# A minibinder against Bacillus subtilis YdeB

The starting design is a 65-residue minibinder that lays its fourth strand alongside a strand of its target, the putative transcription factor YdeB from Bacillus subtilis.

Target sequence: MFQIGDNIVYPMHGAGIIEAIEEKEFLEEKQQYYVIRMSISNMTVMIPTSKILSSNIRPVTDILALKHIMHIFQHGESDRLLPWKQRYKINTDKIKTGEIQEGAEVVRDLMRMKKEKALNASEKKMLDNAYEFLISELEVIKGITEKQIKSFG

Starting design: EDIDSLEITIPIGEDDKITVSVELDDDGELVEFIFSRTSKPGSRTLIFMPLATAKELIKRLRALQ

This is the structural model for those sequences.
């Protein structure tokens, strides 16, 4: 159960905030909806309150988990030897999970590759998207510092 | 029929239109509608609807194409 003011993550769309809980009627069907404002786009998401727990929407990561995420980002090993199509599929699947750790790994690996050679167009778009999602969640973690956010850059 | 993905465009005035992108959830219980409007660029509304309501809405939107 979420409350107004709660920060959430919607996989593939980034972080957002529960702006309202409203009754809505569509084609004579009345239901109570969460109204969610997404932070990185001008998008409003409306989902029945009865269906949100069965959805992929999750609470934002807390500050206690962040230390582990930062360690993975800074010190984790990359599978740079895989063919690019396999790497691309693995990274796509990681991004689809919506988990902050998985997204951080994608950003880490693509940034390391970018330092060694130019990314192709698909990889550039993937990095930009994954980085934007990651930053959108980091920015709403209570207690996070600007220094901690910049450590992912 | 199969509604895995669908796009409907409805003109709503001079130089303005609504684009509706429709996608069925993997569980088959909810349908995702994404509404955008050319007069409000960058604004989108995503609405989840139960399958029965969504089927009726899709039927009505297809009749307007």
């Amino acid at each position: 159960m979420f409350q107004i003011g709660d920060n959430i993550v919607y996989p593939m769309h980034g972080a957002g905030i529960i702006e309202a809980i409203e009754e809505k009627e569509f084609l004579e069907e009345k239901q109570q909806y969460y109204v969610i404002r997404m932070s990185i786009s001008n998008m409003t998401v409306m989902i029945p309150t009865s269906k949100i727990l069965s959805s992929n929407i999750r609470p934002v990561t807390d500050i206690l988990a962040l230390k582990h995420i930062m360690h993975i980002f800074q010190h984790g090993e990359s599978d740079r030897l895989l063919p690019w199509k396999q790497r691309y599929k693995i990274n796509t699947d990681k991004i689809k999970t919506g988990e902050i750790q998985e997204g951080a790994e994608v950003v880490r690996d693509l940034m390391r590759m970018k330092k060694e050679k130019a990314l192709n167009a698909s990889e550039k778009k993937m990095l930009d998207n994954a980085y934007e999602f990651l930053i959108s969640e980091l920015e709403v973690i209570k207690g996070i510092t600007e220094k901690q956010i910049k450590s992912f850059g | 029929e199969d509604i895995d993905s669908l796009e409907i465009t409805i003109p709503i005035g001079e130089d303005d239109k609504i684009t509706v992108s429709v996608e069925l959830d993997d569980d088959g219980e909810l349908v995702e509608f994404i509404f955008s409007r050319t007069s409000k660029p960058g604004s989108r509304t995503l609405i989840f609807m139960p399958l029965a309501t969504a089927k009726e809405l899709i039927k009505r939107l297809r009749a307007l194409q």

Binder residues Arg44, Leu46 and Phe48 form backbone hydrogen bonds with target residues Asn42, Thr44 and Met46. On one flank, the binder's helix rests against target Leu27, while binder Ile47 and Met49 meet target Phe26. On the other, binder Leu30 touches target Lys51, and binder Glu32 hydrogen-bonds to target Tyr10.

All structures and binding effects here are computed with a model, not measured. Each trial alters the incumbent, the best design so far, and is compared with it. Changes always refer to binder residues.

## The pairing strand and the loop before the third strand

Trial 1. What happens when Asp26→Ala in the loop joins Ile47→Phe and Phe48→Ala in the pairing strand?

Prediction: The modelled interface improves greatly, and all three changes are carried forward. Ala48 gives up the phenylalanine's contacts with target Tyr10, Tyr33 and Val45, but keeps its backbone bond to target Met46 and its packing against target Ile47. Phe47 retains target Met46 and loses Phe26, while Ala26 grazes target Lys96. Elsewhere, binder Leu30 gains target Ser54 and Ser55, and binder Glu32 bonds to target His13. Removing a bulky ring may let this flank settle closer, though no single change can be credited.

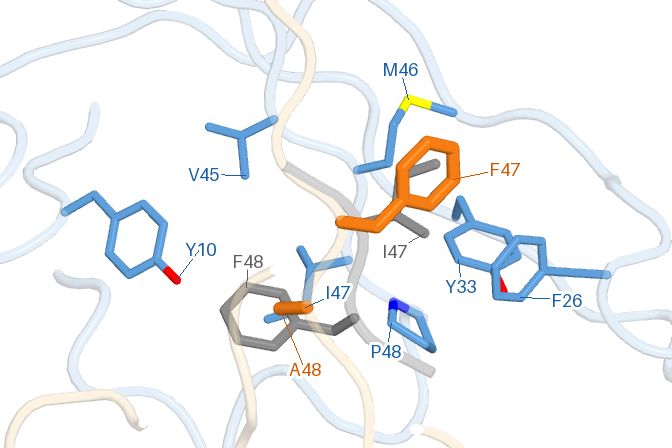
Phe48→Ala and Ile47→Phe, with old side chains in gray, new ones in orange, and target residues including Tyr10, Phe26 and Met46 in blue. Only one of the repeated predictions is pictured each time, with dashes for its possible hydrogen bonds; the text goes by what most predictions agree on, which may be fewer bonds.

Trial 2. How does Asp27→Ser, in the same loop, fare?

Prediction: It outperforms the incumbent in silico and takes its place. The aspartate hydrogen-bonds to target Asn56, whereas the serine bonds to the backbone of target Ser54. A short, neutral hydroxyl probably suits this close approach to the main chain better than a carboxylate, which is costly to strip of water.

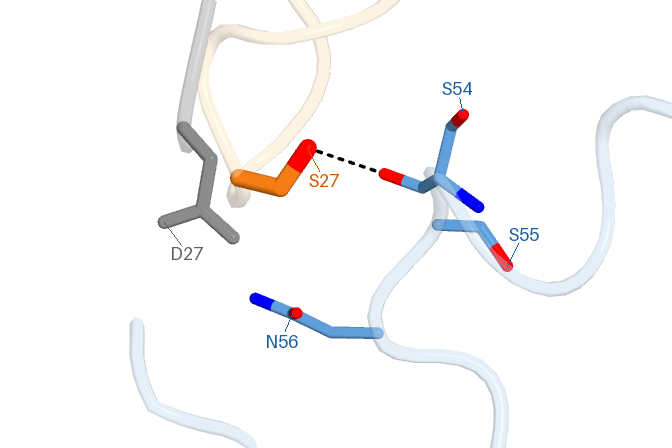
Asp27→Ser beside target Ser54, Ser55 and Asn56.

Trial 3. What comes of Asp25→Ser in the loop, with Lys55→Arg and Ile58→Val in the helix?

Prediction: The variant comes out behind and is set aside. Asp25 lightly brushes target Tyr10, Ser54 and Ser55, and the serine reaches only Tyr10. Neither helix position has a lasting target contact before or after. Binder Leu30 loses target Ser54 and binder Leu57 loses target Phe26, but other packing appears, so the contacts give no clear cause.

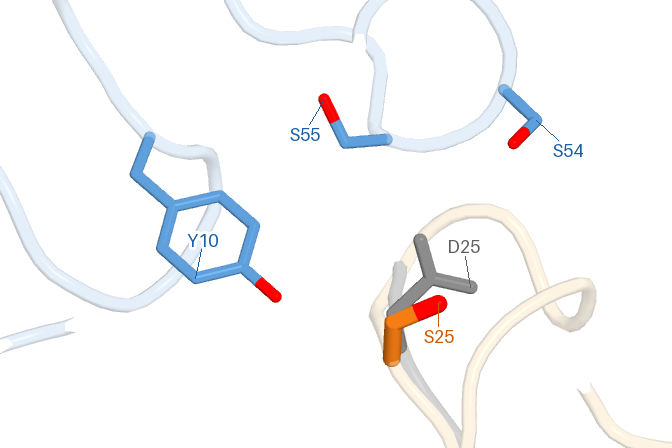
Asp25→Ser with target Tyr10, Ser54 and Ser55.

## The helix and the pairing strand

Trial 4. What does Ile58→Val do alone?

Prediction: Modelled binding is essentially unchanged, and the incumbent stays. Neither side chain engages the target, and trimming one carbon seems harmless. This points to the changes at binder positions 25 or 55, or to the combination, as the source of the previous decline.

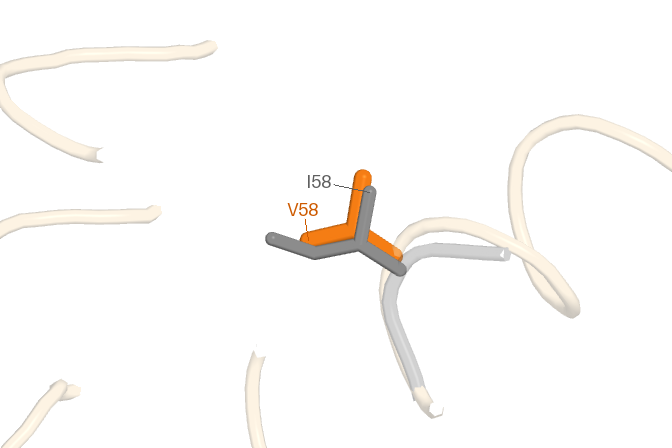
Ile58→Val, with no target residue near enough to draw.

Trial 5. How does the interface respond to Thr45→Leu in the pairing strand?

Prediction: The two designs come out about level, so threonine remains. It skims target Met43, Thr44 and Met46, while leucine packs against Thr44. Small gains along the strand accompany lost contacts between the binder's helix and target Phe26 and Leu27. A larger hydrophobic group here appears to add little.

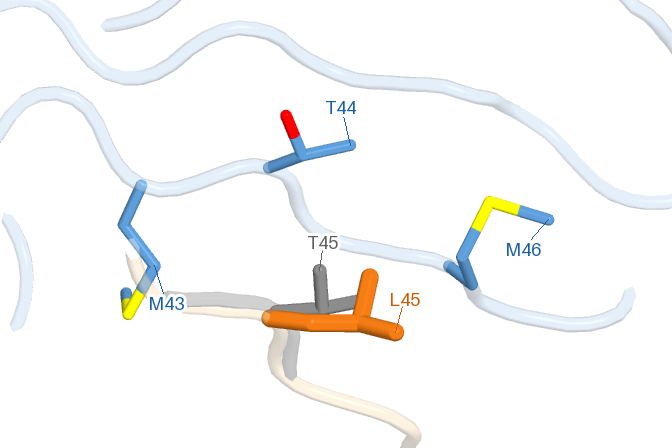
Thr45→Leu opposite target Met43, Thr44 and Met46.

Trial 6. What about Glu29→Tyr in the loop, Arg44→Leu in the strand and Glu56→Trp in the helix?

Prediction: Computed binding hardly moves, and none is kept. Leu44 preserves the arginine's packing against target Met43 and its backbone bond to target Thr44. Trp56 rests on target Leu27 as the glutamate does, and Tyr29 has a looser touch on target Ser54. The new rings find no new partners, and binder Leu57 and Arg60 lose contacts.

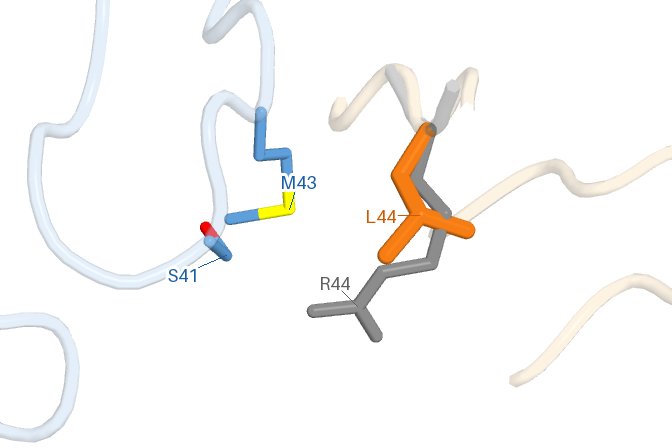
Arg44→Leu near target Ser41 and Met43.

Trial 7. What is the effect of Leu46→Ile, in the middle of the strand?

Prediction: The modelled interface deteriorates sharply, and leucine stays. Leucine touches target Tyr10, His13, Met43 and Val45. Isoleucine keeps the latter two and the backbone bonds, but misses both rings, and binder Glu32 also stops packing against His13. The two side chains are isomers, so shape is the likely explanation: isoleucine branches next to the backbone, while leucine carries its fork farther out.

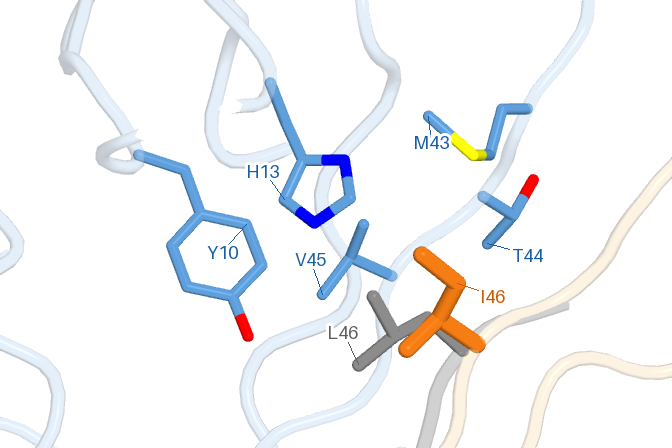
Leu46→Ile among target Tyr10, His13, Met43 and Val45.

Trial 8. Where do Ala48→Met and Met49→Phe in the strand, plus Glu56→Trp in the helix, leave the design?

Prediction: It underperforms in silico by a wide margin and is dropped. The three positions keep their target partners, Ile47, Phe26 and Leu27 respectively. However, binder Ser27 loses its bond to target Ser54, and binder Leu30 leaves target Ser54 and Ser55. Renewed bulk at position 48 may push that loop away, although this trial does not isolate it.

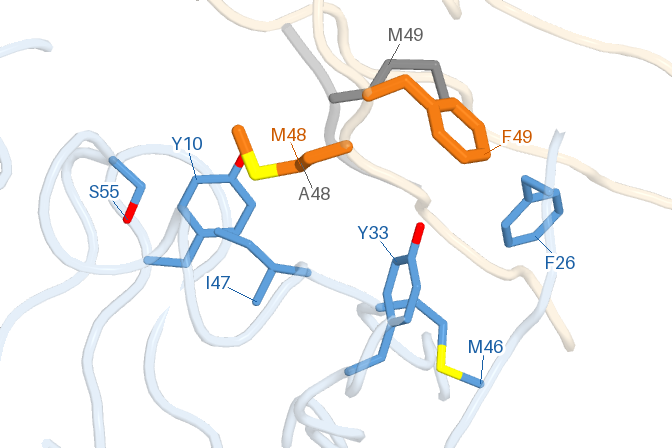
Ala48→Met and Met49→Phe with target residues including Phe26, Ile47 and Ser55.

Trial 9. How do Pro50→Asp, just after the strand, and Glu56→Arg in the helix perform?

Prediction: The pair comes out slightly ahead and enters the incumbent. Asp50 keeps the proline's packing against target Lys51 and adds a salt bridge to it. Arg56 trades packing against target Leu27 for a hydrogen bond to its backbone and a salt bridge with target Glu28. Both changes pair opposite charges, and either could supply the small gain.

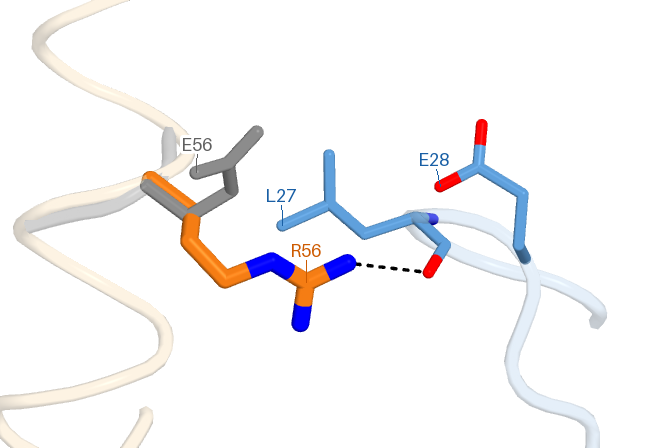
Glu56→Arg next to target Leu27 and Glu28.

## The strand and its two flanks

Trial 10. What follows from Ala26→Met in the loop, with Leu46→Gln and Ala48→Ile in the strand?

Prediction: Expected binding is much reduced, and the incumbent holds. Locally the contacts look richer: Met26 packs against target Pro11, Asn56 and Lys96, Ile48 adds target Tyr10 and Val45, and Gln46 hydrogen-bonds to Tyr10. Yet position 46 loses target His13, and the bonds from binder Ser27 to target Ser54 and binder Glu32 to His13 disappear. A polar amide in a largely hydrophobic site, crowding at position 48, or both may be responsible.

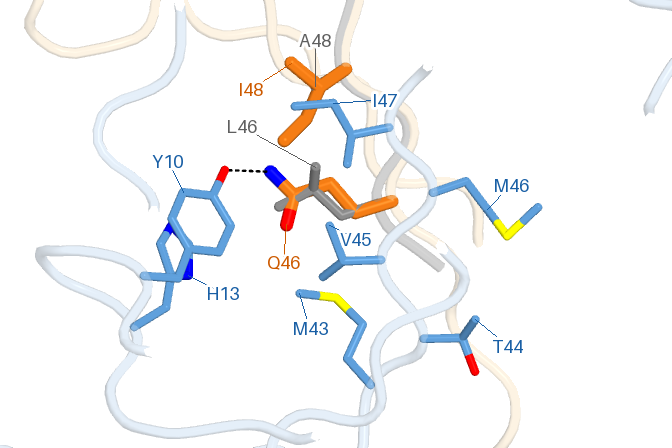
Leu46→Gln and Ala48→Ile facing target Tyr10, His13, Val45 and Ile47.

Trial 11. What if the loop takes Asp25→Leu, Ala26→Trp and Ser27→Lys together?

Prediction: This version underperforms in silico and is not kept. Trp26 lies against target Asp93 and Lys96, while Leu25 only grazes target Tyr10. Lys27 brushes target Asn56 and lacks the serine's bond to target Ser54. Losing that bond is a plausible cost, given trial 2, but the three effects cannot be separated.

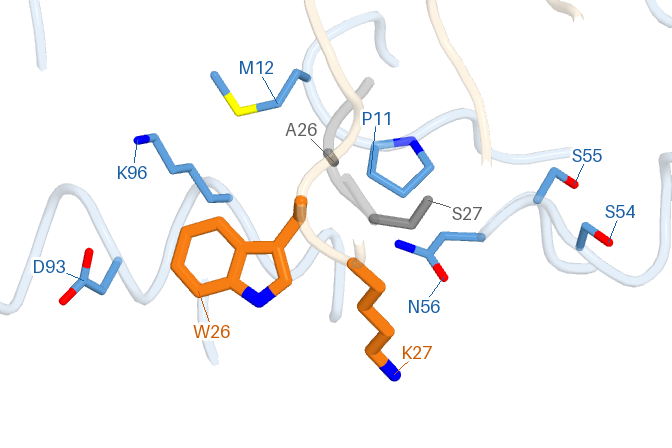
Ala26→Trp and Ser27→Lys with target residues including Ser54, Asn56, Asp93 and Lys96.

Trial 12. How does the design fare with Arg44→Tyr and Thr45→Ser in the strand and Arg60→Asn in the helix?

Prediction: It falls behind the incumbent, which stays. Tyr44 keeps target Met43 and adds a backbone bond to target Asn42, while Ser45 retains only a faint touch on target Thr44. The shorter Asn60 scarcely reaches target Leu27 and loses the arginine's salt bridge to target Glu28. Binder Arg56 switches from target Glu28 to Glu29. Which difference matters is unclear from these contacts.

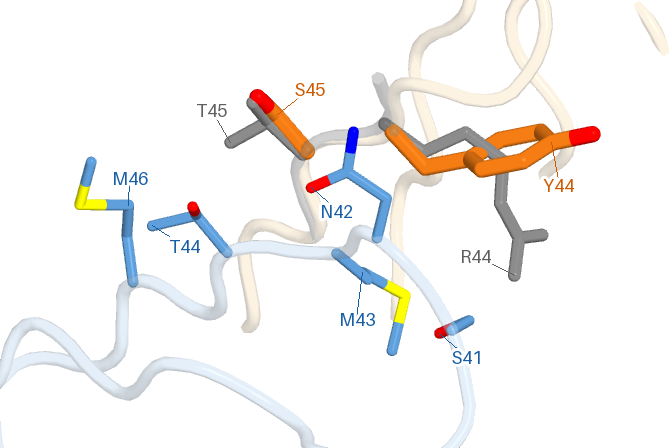
Arg44→Tyr and Thr45→Ser along target Asn42, Met43 and Thr44.

Trial 13. What does Arg56→Leu do in the helix?

Prediction: The modelled interface is about as good as before, and arginine is retained. Leucine packs against target Leu27, replacing the hydrogen bond there and the salt bridge to target Glu28. Those polar contacts therefore seem replaceable, which hints, without proving it, that binder Asp50 contributes to the gain in trial 9.

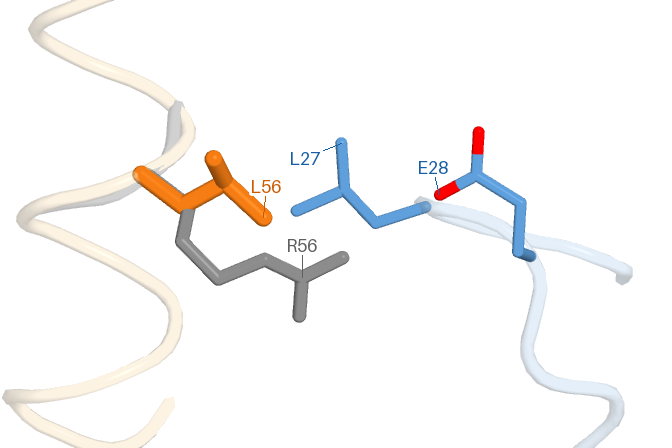
Arg56→Leu beside target Leu27 and Glu28.

Trial 14. What results from Ser27→Thr in the loop, with Leu46→Gln and Met49→Glu in the strand?

Prediction: Computed binding is greatly reduced, and the changes are discarded. The binder can no longer be placed reliably, so its new contacts cannot be read. In the incumbent, Ser27 bonds to target Ser54, Leu46 sits by target Tyr10 and Val45, and Met49 meets target Phe26. Making two hydrophobic contact residues polar is a possible cause.

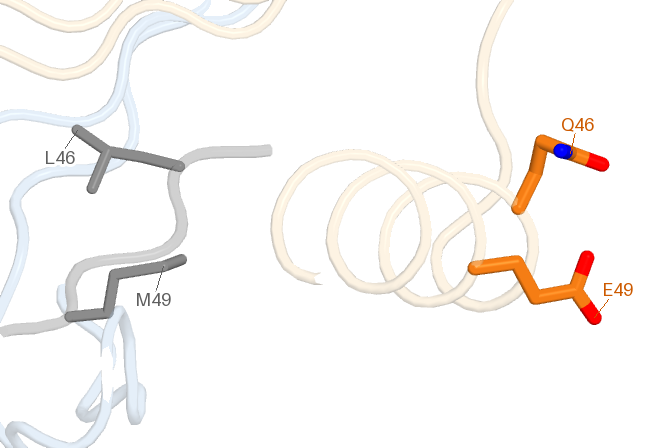
Leu46→Gln and Met49→Glu, with the old binder overlaid on the new pose and no target residue close enough to show.

Trial 15. How does Leu46→Thr in the strand compare?

Prediction: It comes out far behind, so leucine remains. Threonine preserves the backbone bonds to target Thr44 and Met46 and still touches target Val45, but loses target Tyr10, His13 and Met43. Like isoleucine, it generally suits strands and branches near the backbone. Strand pairing apparently cannot make up for a poorly filled site.

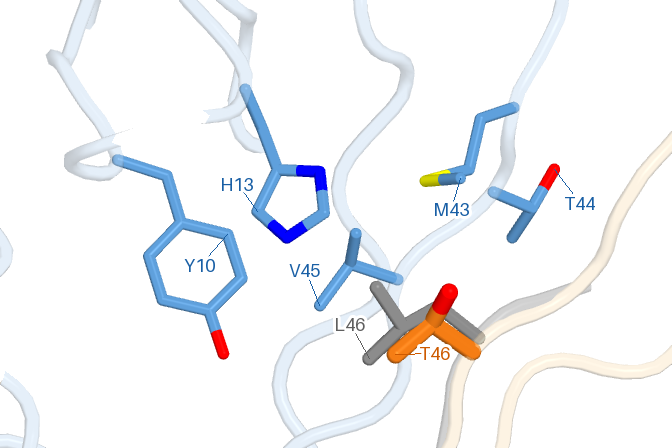
Leu46→Thr amid target Tyr10, His13, Met43 and Val45.

Trial 16. What happens when Arg60→Glu reverses a charge on the helix?

Prediction: There is little difference in silico, and the incumbent is kept. Glutamate abandons the arginine's packing against target Leu27 and its salt bridge with target Glu28, and binder Arg56 loses its own bridge to Glu28. These ion pairs seem to contribute little, perhaps because water competes for them.

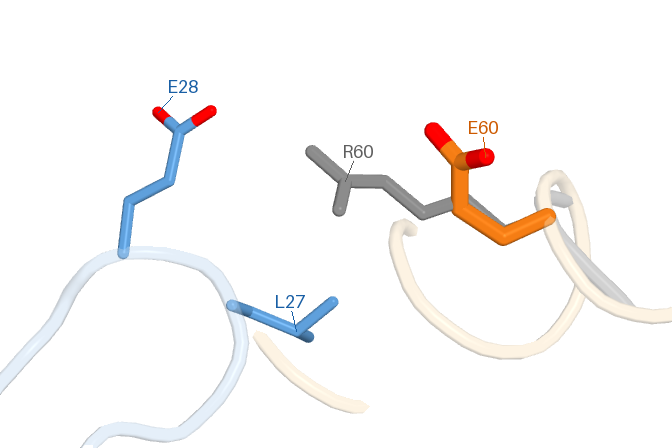
Arg60→Glu with target Leu27 and Glu28.

Trial 17. What does Arg44→Tyr in the strand do by itself?

Prediction: Modelled binding is about unchanged, and the change is not adopted. Both residues pack against target Met43 and pair with the backbone of target Thr44. Added hydrogen bonds to target Asn42, from binder Tyr44 and Ser43, bring no evident benefit. The decline in trial 12 thus more likely involves Thr45→Ser, Arg60→Asn or the combination.

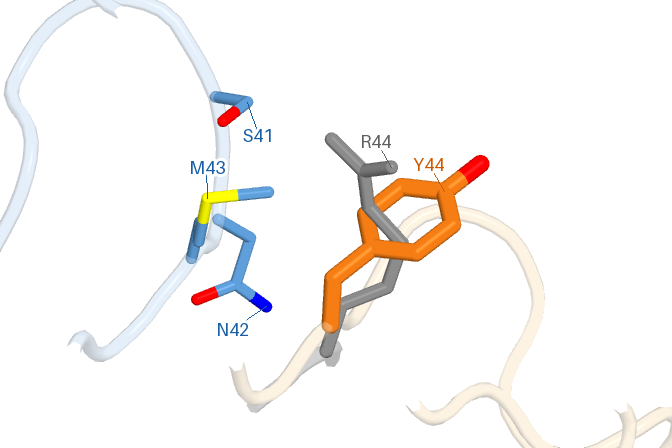
Arg44→Tyr by target Ser41, Asn42 and Met43.

## The whole interface

The best design is the one from trial 9, carrying Asp26→Ala, Asp27→Ser, Ile47→Phe, Phe48→Ala, Pro50→Asp and Glu56→Arg. It far outperforms the starting design in silico, and its interface is predicted with confidence.

Final design: EDIDSLEITIPIGEDDKITVSVELDASGELVEFIFSRTSKPGSRTLFAMDLATAKRLIKRLRALQ

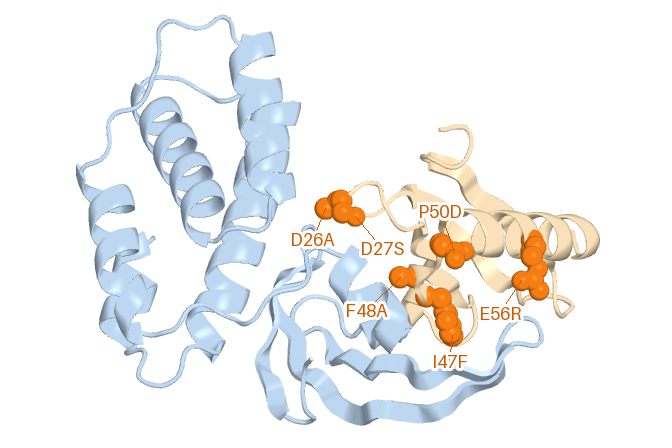
The final complex, with the target in pale blue, the binder in pale orange and side chains that differ from the start as orange spheres.

The predictions favor a binder strand paired with the backbone of target Thr44 and Met46, with leucine at binder position 46 reaching target Tyr10, His13, Met43 and Val45. Isoleucine and threonine there are each very costly, and both designs with glutamine fare badly. Alanine appears preferable to a bulky residue at binder position 48, although that position is only ever changed alongside others.

On one flank, the favored design has serine at binder position 27 bonding to the backbone of target Ser54, Leu30 packed nearby, and Glu32 bonding to target Tyr10 and His13. An aspartate at binder position 50, facing target Lys51, may help slightly. On the other flank, hydrophobic binder residues Phe47, Met49 and Leu57 cover target Met46, Phe26 and Leu27, though their separate contributions are untested. Binder positions 44, 45, 56, 58 and 60 each tolerate the single change tried there.

By these predictions, the things to avoid are a side chain at binder position 46 that is polar or branches near the backbone, and added bulk or extra contacts that come at the expense of the loop's hold on target Ser54.